# Reshaping a nanobody against HypC

The target, hydrogenase assembly protein HypC: MCLAVPARVKTVEGKEAVVDFGGVQKRISLGILYGVKKGDHVLVHAGFAIGKVKKAEAEETLAALEELKNVTKDYKP

The starting nanobody: QVQLVESGGGLVQAGGSLKVSCAASGRTFSIYVMAWFRQAPGKEREFVSGIYTDGGTKYADSVKGRFTISRDNTKNTVSLQMDSLKPEDTAVYYCAARLPFSGDDEAASEYDYWGQGTQVTVSS

Modelled complex:
Amino acid sequence: MCLAVPARVKTVEGKEAVVDFGGVQKRISLGILYGVKKGDHVLVHAGFAIGKVKKAEAEETLAALEELKNVTKDYKP
Amino acid sequence: QVQLVESGGGLVQAGGSLKVSCAASGRTFSIYVMAWFRQAPGKEREFVSGIYTDGGTKYADSVKGRFTISRDNTKNTVSLQMDSLKPEDTAVYYCAARLPFSGDDEAASEYDYWGQGTQVTVSS
């Protein structure tokens, strides 16, 4: 199961970008994506942006990830 | 999509206390950074307090030490306990929500969802 995490683009420098995962900023590769701009939302996996998404889609993804976390939280570690 | 409804506003004497609450409905509440803003007549809307998804809090200097923000993700509520109230605290108080990605926590433009507001009036 391969999960991609949404982030918001802060800066773009060539084929790389600094993105925000919710208070944590990291530099990632844009891979083969083009047209990525500051303020865009991207899905990130393994240090690569794998797709651009609209803000509403990023919101839906965050909600889904949170629901998945809640299911796994009921399992006592 | 989330809908926000404030409650708990009213008239209180200076030095008194009041608790305002914000009920959220819709999408998973716990993914949002929540904040209270306020707007007095003739003034711009200003940041009062915020609470992050991890429970961390932030306060405007003018309310620090007097106001306490809290959230309850099981009831989908955020609350603002206001103590030692002053006439200068008189305003419509708004609940707001934003995605946790980034931005100026205190800028109203960063918040996507807003309640209708609840009036708090502090008399001397």

The site on HypC combined a helical face (K55, E59, L62, A63, E66) with neighbouring strands and loops (P6 to K10, D20 to G23, K38 to H41). The nanobody's CDR1 lay along the helix, while its CDR3 spanned helix and strands. Numbering is sequential along each chain, without an antibody scheme. All structures and binding effects here are model predictions, and experiments might show something different.

## 1. S102T

Replacing S102 in CDR3 with threonine left predicted binding about the same. The serine had only grazed the target, whereas threonine packed against HypC's D20 and hydrogen-bonded to it through both backbone and side chain. These contacts brought no clear benefit, and serine stayed.

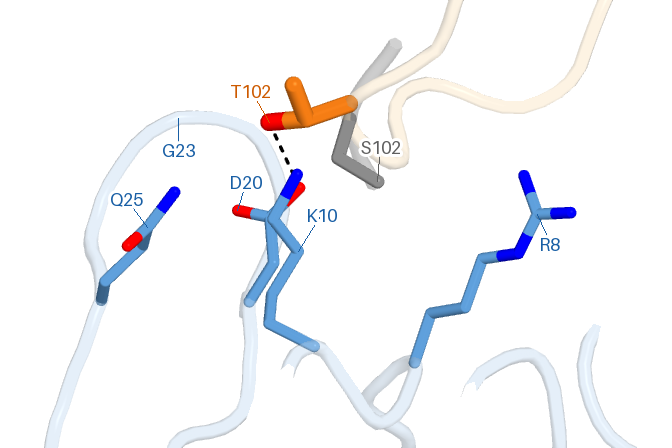
S102T near target R8, K10 and D20, with the old side chain gray, the new one orange and target residues blue. Here and below, any dashes link polar atoms that lie close in one sampled model; the text goes by what most predictions agree on, which may be fewer bonds.

## 2. T28R, Y32F

This CDR1 mutant ranked lower than the starting design. R28 formed a salt bridge with target E59 and packed on A63, displacing R27 and giving up threonine's contact with E66. F32 still lay against E59 but lacked the hydroxyl to hydrogen-bond to it, a loss the salt bridge may not have repaid.

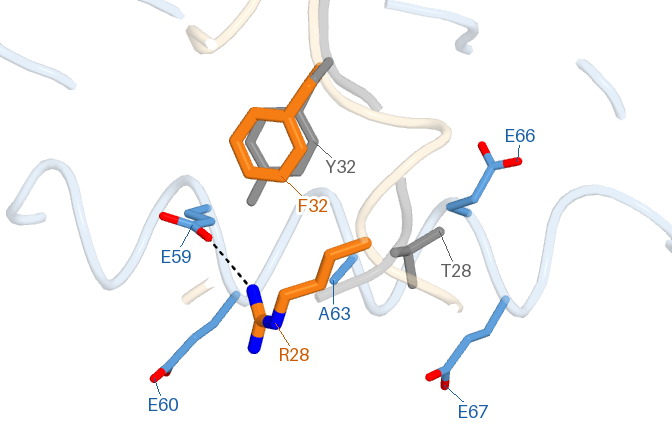
T28R and Y32F beside target E59, A63 and E66.

## 3. L99M, D112L

Together, these CDR3 replacements were predicted to diminish binding greatly, and no reliable pose emerged. L99 had rested on target K55 and E59, while D112 had paired with K55. Leucine cannot form that salt bridge, though the more flexible methionine may also have mattered.

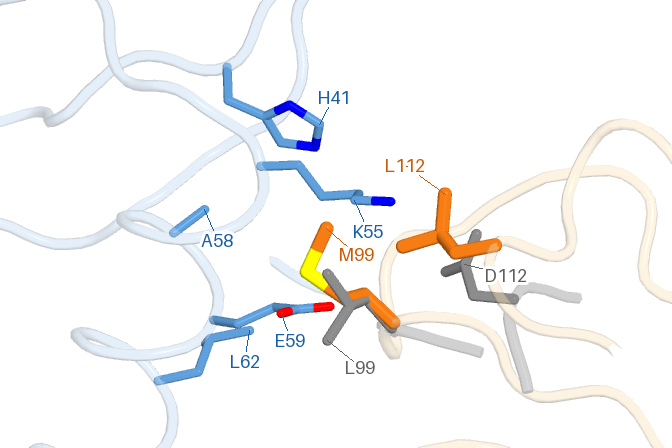
L99M and D112L near target K55 and E59.

## 4. Y113I

With isoleucine at CDR3 position 113, predicted binding was far weaker and the pose uncertain. Y113 had both packed against target E59 and hydrogen-bonded to it. A shorter, branched hydrocarbon probably offered the glutamate neither the reach nor the polar partner it needed.

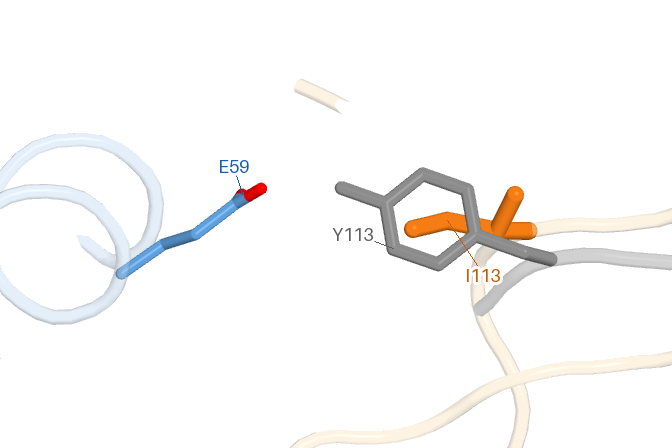
Y113I beside target E59.

## 5. R27K, Y32F, L99I

The triple mutant ranked lower. I99 kept leucine's contacts and added target L62, but K27 left A63 and only brushed E60. F32 again lost the hydrogen bond to E59, a plausible shared cause with mutant 2, although Y32F was never tried alone.

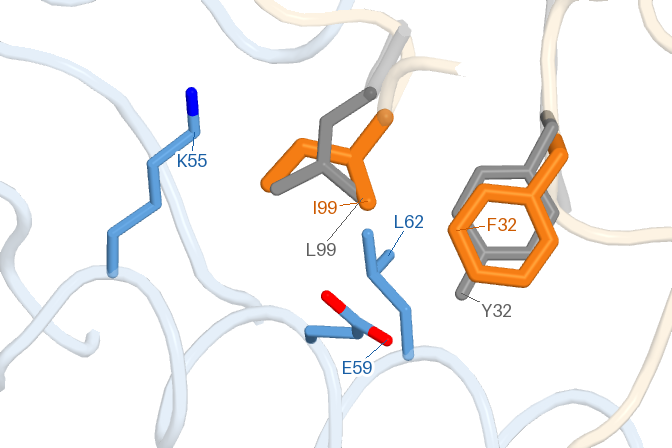
L99I and Y32F near target K55, E59 and L62.

## 6. Y32L, L99T, D112V

Predicted binding became much weaker with these replacements, and the model could not place the nanobody reliably. They removed the groups that had bonded to target E59 and K55 and shortened the side chain packed on both. Any of these losses could have contributed.

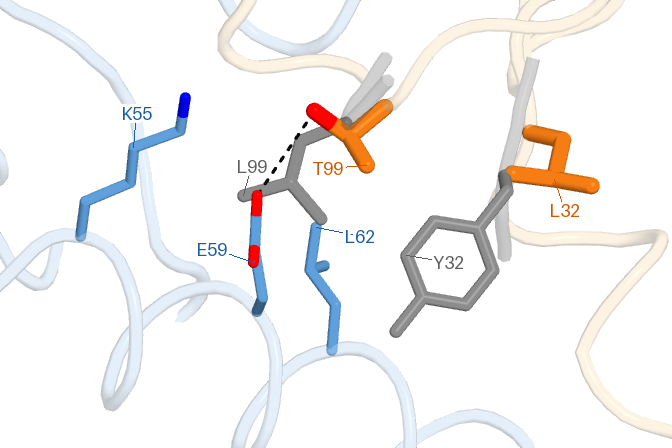
L99T and Y32L near target K55, E59 and L62.

## 7. I31Y, P100N, E110D

This combination ranked far lower, with no dependable pose. I31 had fitted against target L62, A63 and E66, P100 against G22 and L62, and E110 had paired with R8. A bulkier ring, a looser loop or a shorter acid could each have disturbed the fit.

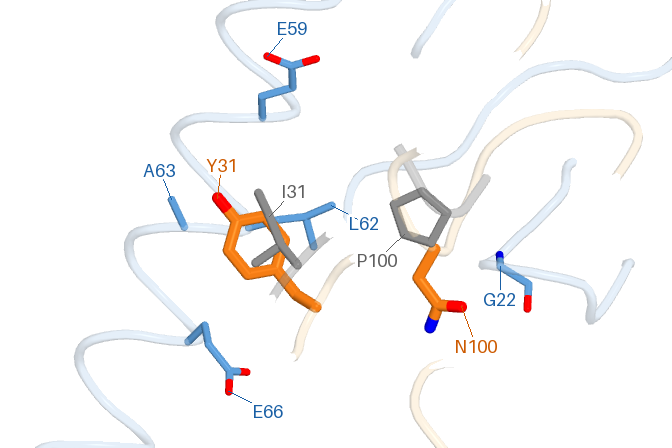
I31Y and P100N near target G22, L62, A63 and E66.

## 8. Y113M

Methionine in place of Y113 was predicted to diminish binding sharply and left the pose unresolved. It reaches further than isoleucine but likewise lacks a ring and hydroxyl. The two results suggested that hydrophobic bulk alone was insufficient beside target E59.

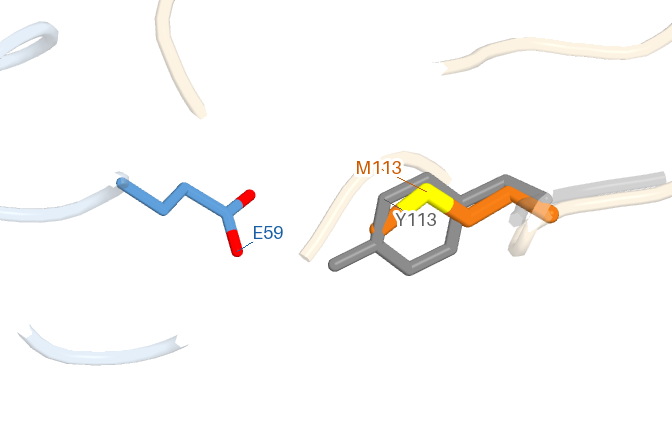
Y113M beside target E59.

## 9. F101Y, D112N

For this CDR3 pair, predicted binding was far weaker and no convincing complex formed. F101 had nestled among target P6, A7, R8, H41, A58 and L62, where an added hydroxyl might be hard to accommodate. Asparagine kept D112's size but removed the charge facing K55.

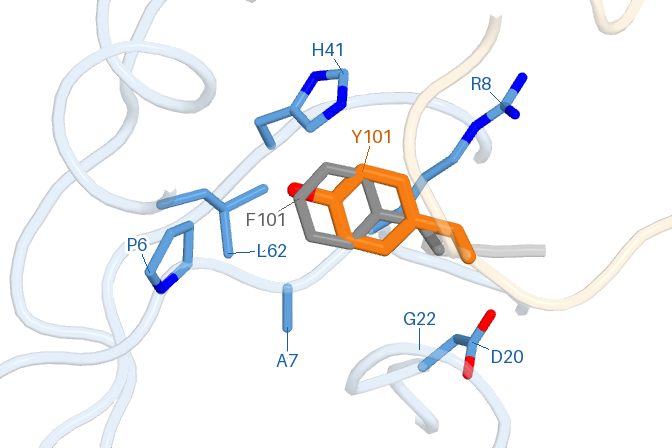
F101Y among target P6, A7, R8, H41 and L62.

## 10. Y32K

The Y32K mutant ranked far lower and had no trustworthy pose. Lysine might seem a natural partner for target E59, but its flexible chain apparently could not replace tyrosine's combination of a flat packing surface and a well-placed hydroxyl.

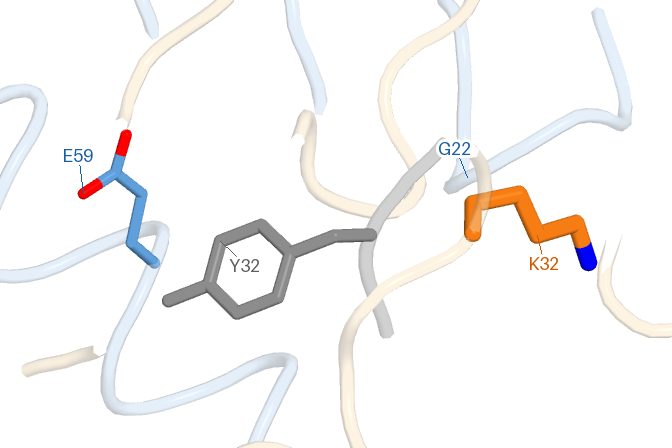
Y32K near target G22 and E59.

## 11. S102R, G103L

These adjacent CDR3 replacements were predicted to boost binding, and the mutant became the best design so far. Both original residues had scarcely reached HypC. Now R102 made a backbone hydrogen bond to target D20, L103 lay against R8 and K10, and D112 added packing on K55. Leucine probably exploited the hydrocarbon stems of those basic side chains.

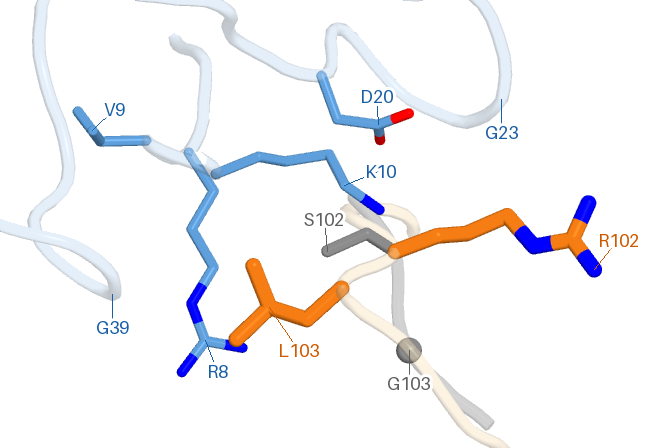
S102R and G103L near target R8, K10 and D20.

## 12. T28N, S30K

Added to mutant 11, this CDR1 pair left the ranking essentially unchanged and was not kept. N28 moved onto target A63, giving up threonine's contacts with E66 and E67. K30 packed on E66 instead of hydrogen-bonding to it and came close to the like-charged K73. The nanobody's Q1 gained a backbone hydrogen bond to E59, so gains and losses may have balanced.

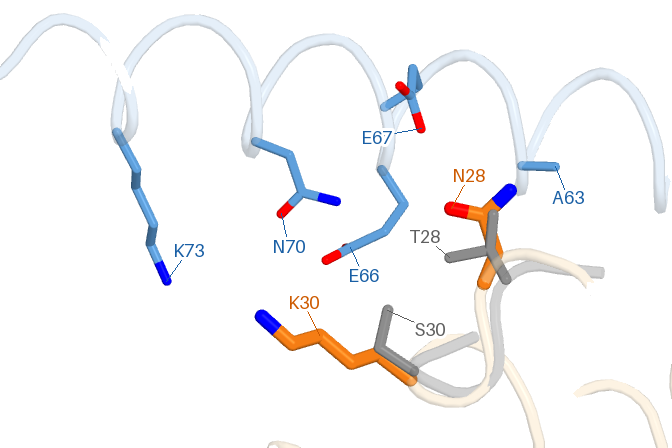
T28N and S30K near target A63, E66, E67 and K73.

## 13. R102S, D104W, D112G

This mutant ranked far below mutant 11, and its placement was unreliable. It reverted R102, whose backbone had bonded to target D20, and removed the acids that had paired with K10 (D104) and K55 (D112). Losing those salt bridges was a plausible cause, though neither was tested separately.

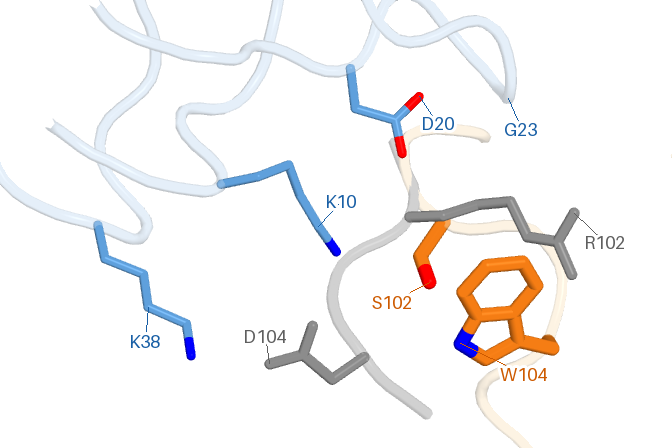
R102S and D104W near target K10 and D20.

## 14. T28N, S30K, D105E

With these replacements predicted binding was stronger, making this the best design so far. N28 again took over target A63 and Q1 bonded to E59, but K30 now packed on E66 without crowding K73. F101 added packing on A58, and R102 on D20. Only D105E, in CDR3, distinguished this from mutant 12, yet neither acid touched HypC consistently, so its effect was presumably indirect.

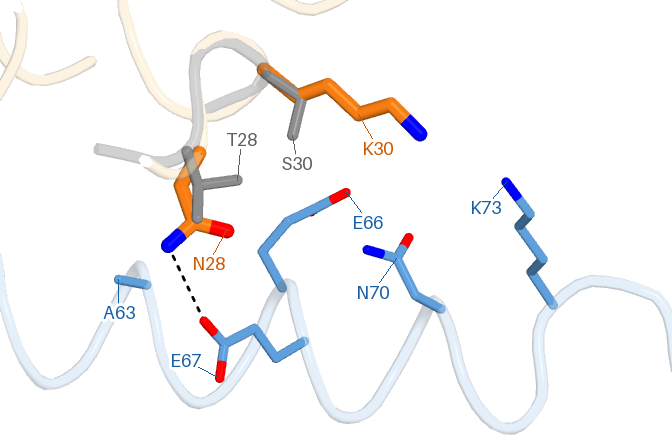
T28N and S30K near target A63, E66 and K73.

## 15. L103G

Returning L103 to glycine made predicted binding far weaker than in mutant 14, with no secure pose. Leucine had covered target R8, K10 and K38, and glycine removed that packing while freeing the backbone. The starting design had docked with glycine here, so the dependence on leucine seemed to reflect the other accumulated replacements.

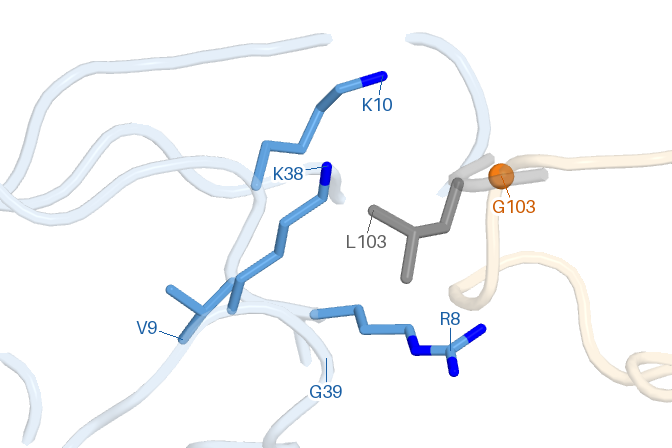
L103G laid onto the earlier design's pose, near target R8, K10 and K38.

## 16. N28T, K30G, R102G

The mutant carrying these replacements ranked much lower. T28 returned to target E66, G30 lost steady contact, and Q1 let go of E59. R102 had made backbone hydrogen bonds to K10 and D20 and packed on D20 and G23, whereas glycine merely skimmed the surface. A new salt bridge from R27 to E60 evidently did not compensate.

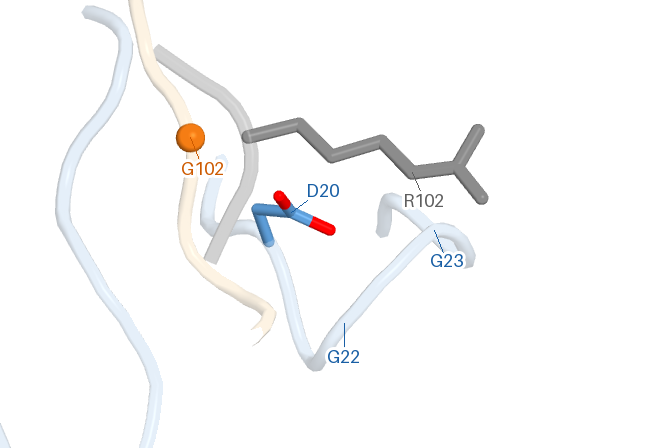
R102G near target D20, G22 and G23.

## 17. R27Y, F101Y, Y113P

This trio was predicted to diminish binding severely. Position 27 went from marginal contact to nothing steady. Y101 kept target A7, R8 and H41 but lost P6, A58 and L62, while P113 lost E59 altogether. Small gains by I31, L99 and D112 apparently could not offset these losses.

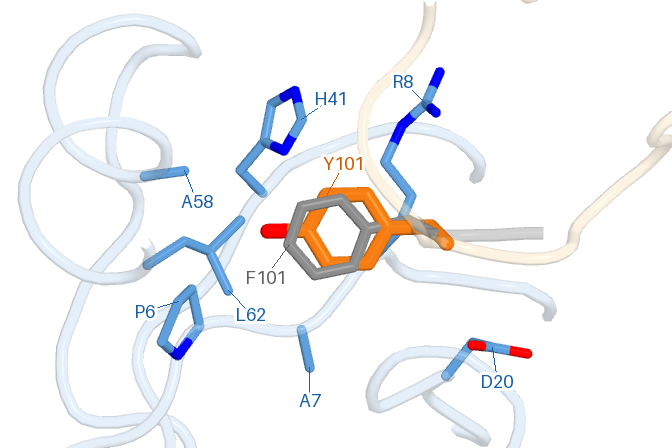
F101Y among target P6, A7, R8, H41, A58 and L62.

## 18. I31L, Y32F, L103F

Predicted binding was weaker for this mutant, although every replacement kept a similar character. L31 held target L62 and A63 but lost E66, F32 once more lacked the hydrogen bond to E59, and F103 traded K10 for G39. F101 also slipped off A58, and no single loss could be blamed.

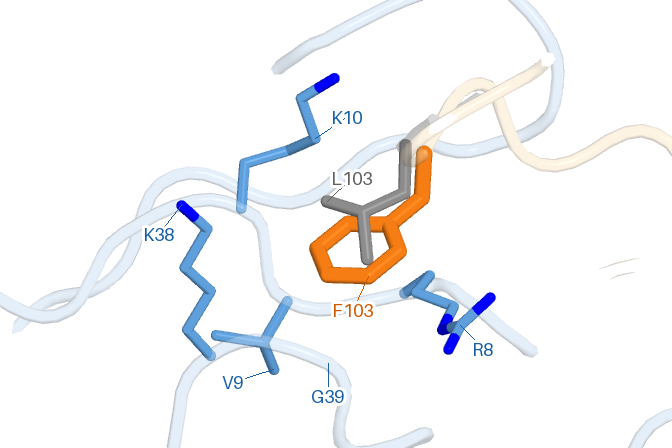
L103F near target R8, K10, K38 and G39.

## 19. V33T

Threonine at CDR1 position 33 ranked higher than mutant 14 and was kept. Neither residue made steady contact with HypC. Elsewhere, F101 exchanged target A58 for F21, L103 lost K10, and the nanobody's R98 approached the like-charged R8. These mixed shifts did not explain the improvement.

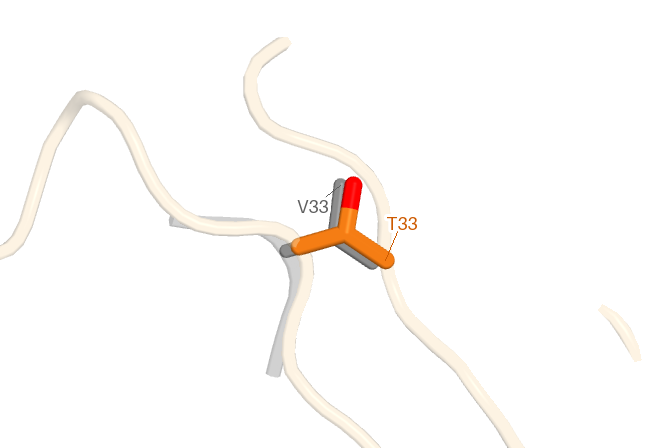
V33T, with no target residue close enough to be drawn.

## What HypC wants from a binder

Mutant 19 was the best overall, carrying T28N, S30K, V33T, S102R, G103L and D105E. It ranked far higher than the start, with a confidently predicted interface.

The final sequence: QVQLVESGGGLVQAGGSLKVSCAASGRNFKIYTMAWFRQAPGKEREFVSGIYTDGGTKYADSVKGRFTISRDNTKNTVSLQMDSLKPEDTAVYYCAARLPFRLDEEAASEYDYWGQGTQVTVSS

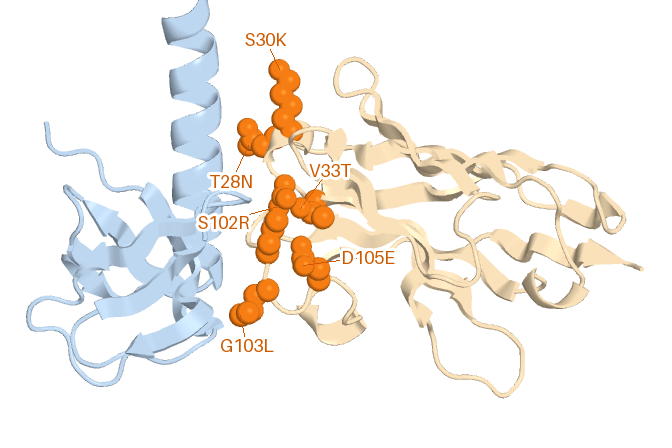
The final complex, with HypC pale blue, the nanobody pale orange and side chains that differ from the start as orange spheres.

The predictions favored tyrosines at nanobody positions 32 and 113, each offering target E59 a ring and a hydroxyl. They also favored leucine at 103 against R8 and K38, with R102 holding the backbone against K10 and D20. T33 and E105 helped without steady contact, while N28 and K30 made no clear difference as a pair.

Evidence for the rest came from combined replacements. It favored an unsubstituted phenyl ring at 101 between strands and helix, nonpolar I31, L99 and P100 against the helix, and acids at 110 and 112 opposite target R8 and K55. On these predictions, the things to avoid were replacing either tyrosine, neutralizing D112 and trimming positions 102 or 103 to glycine once the loop had been reshaped.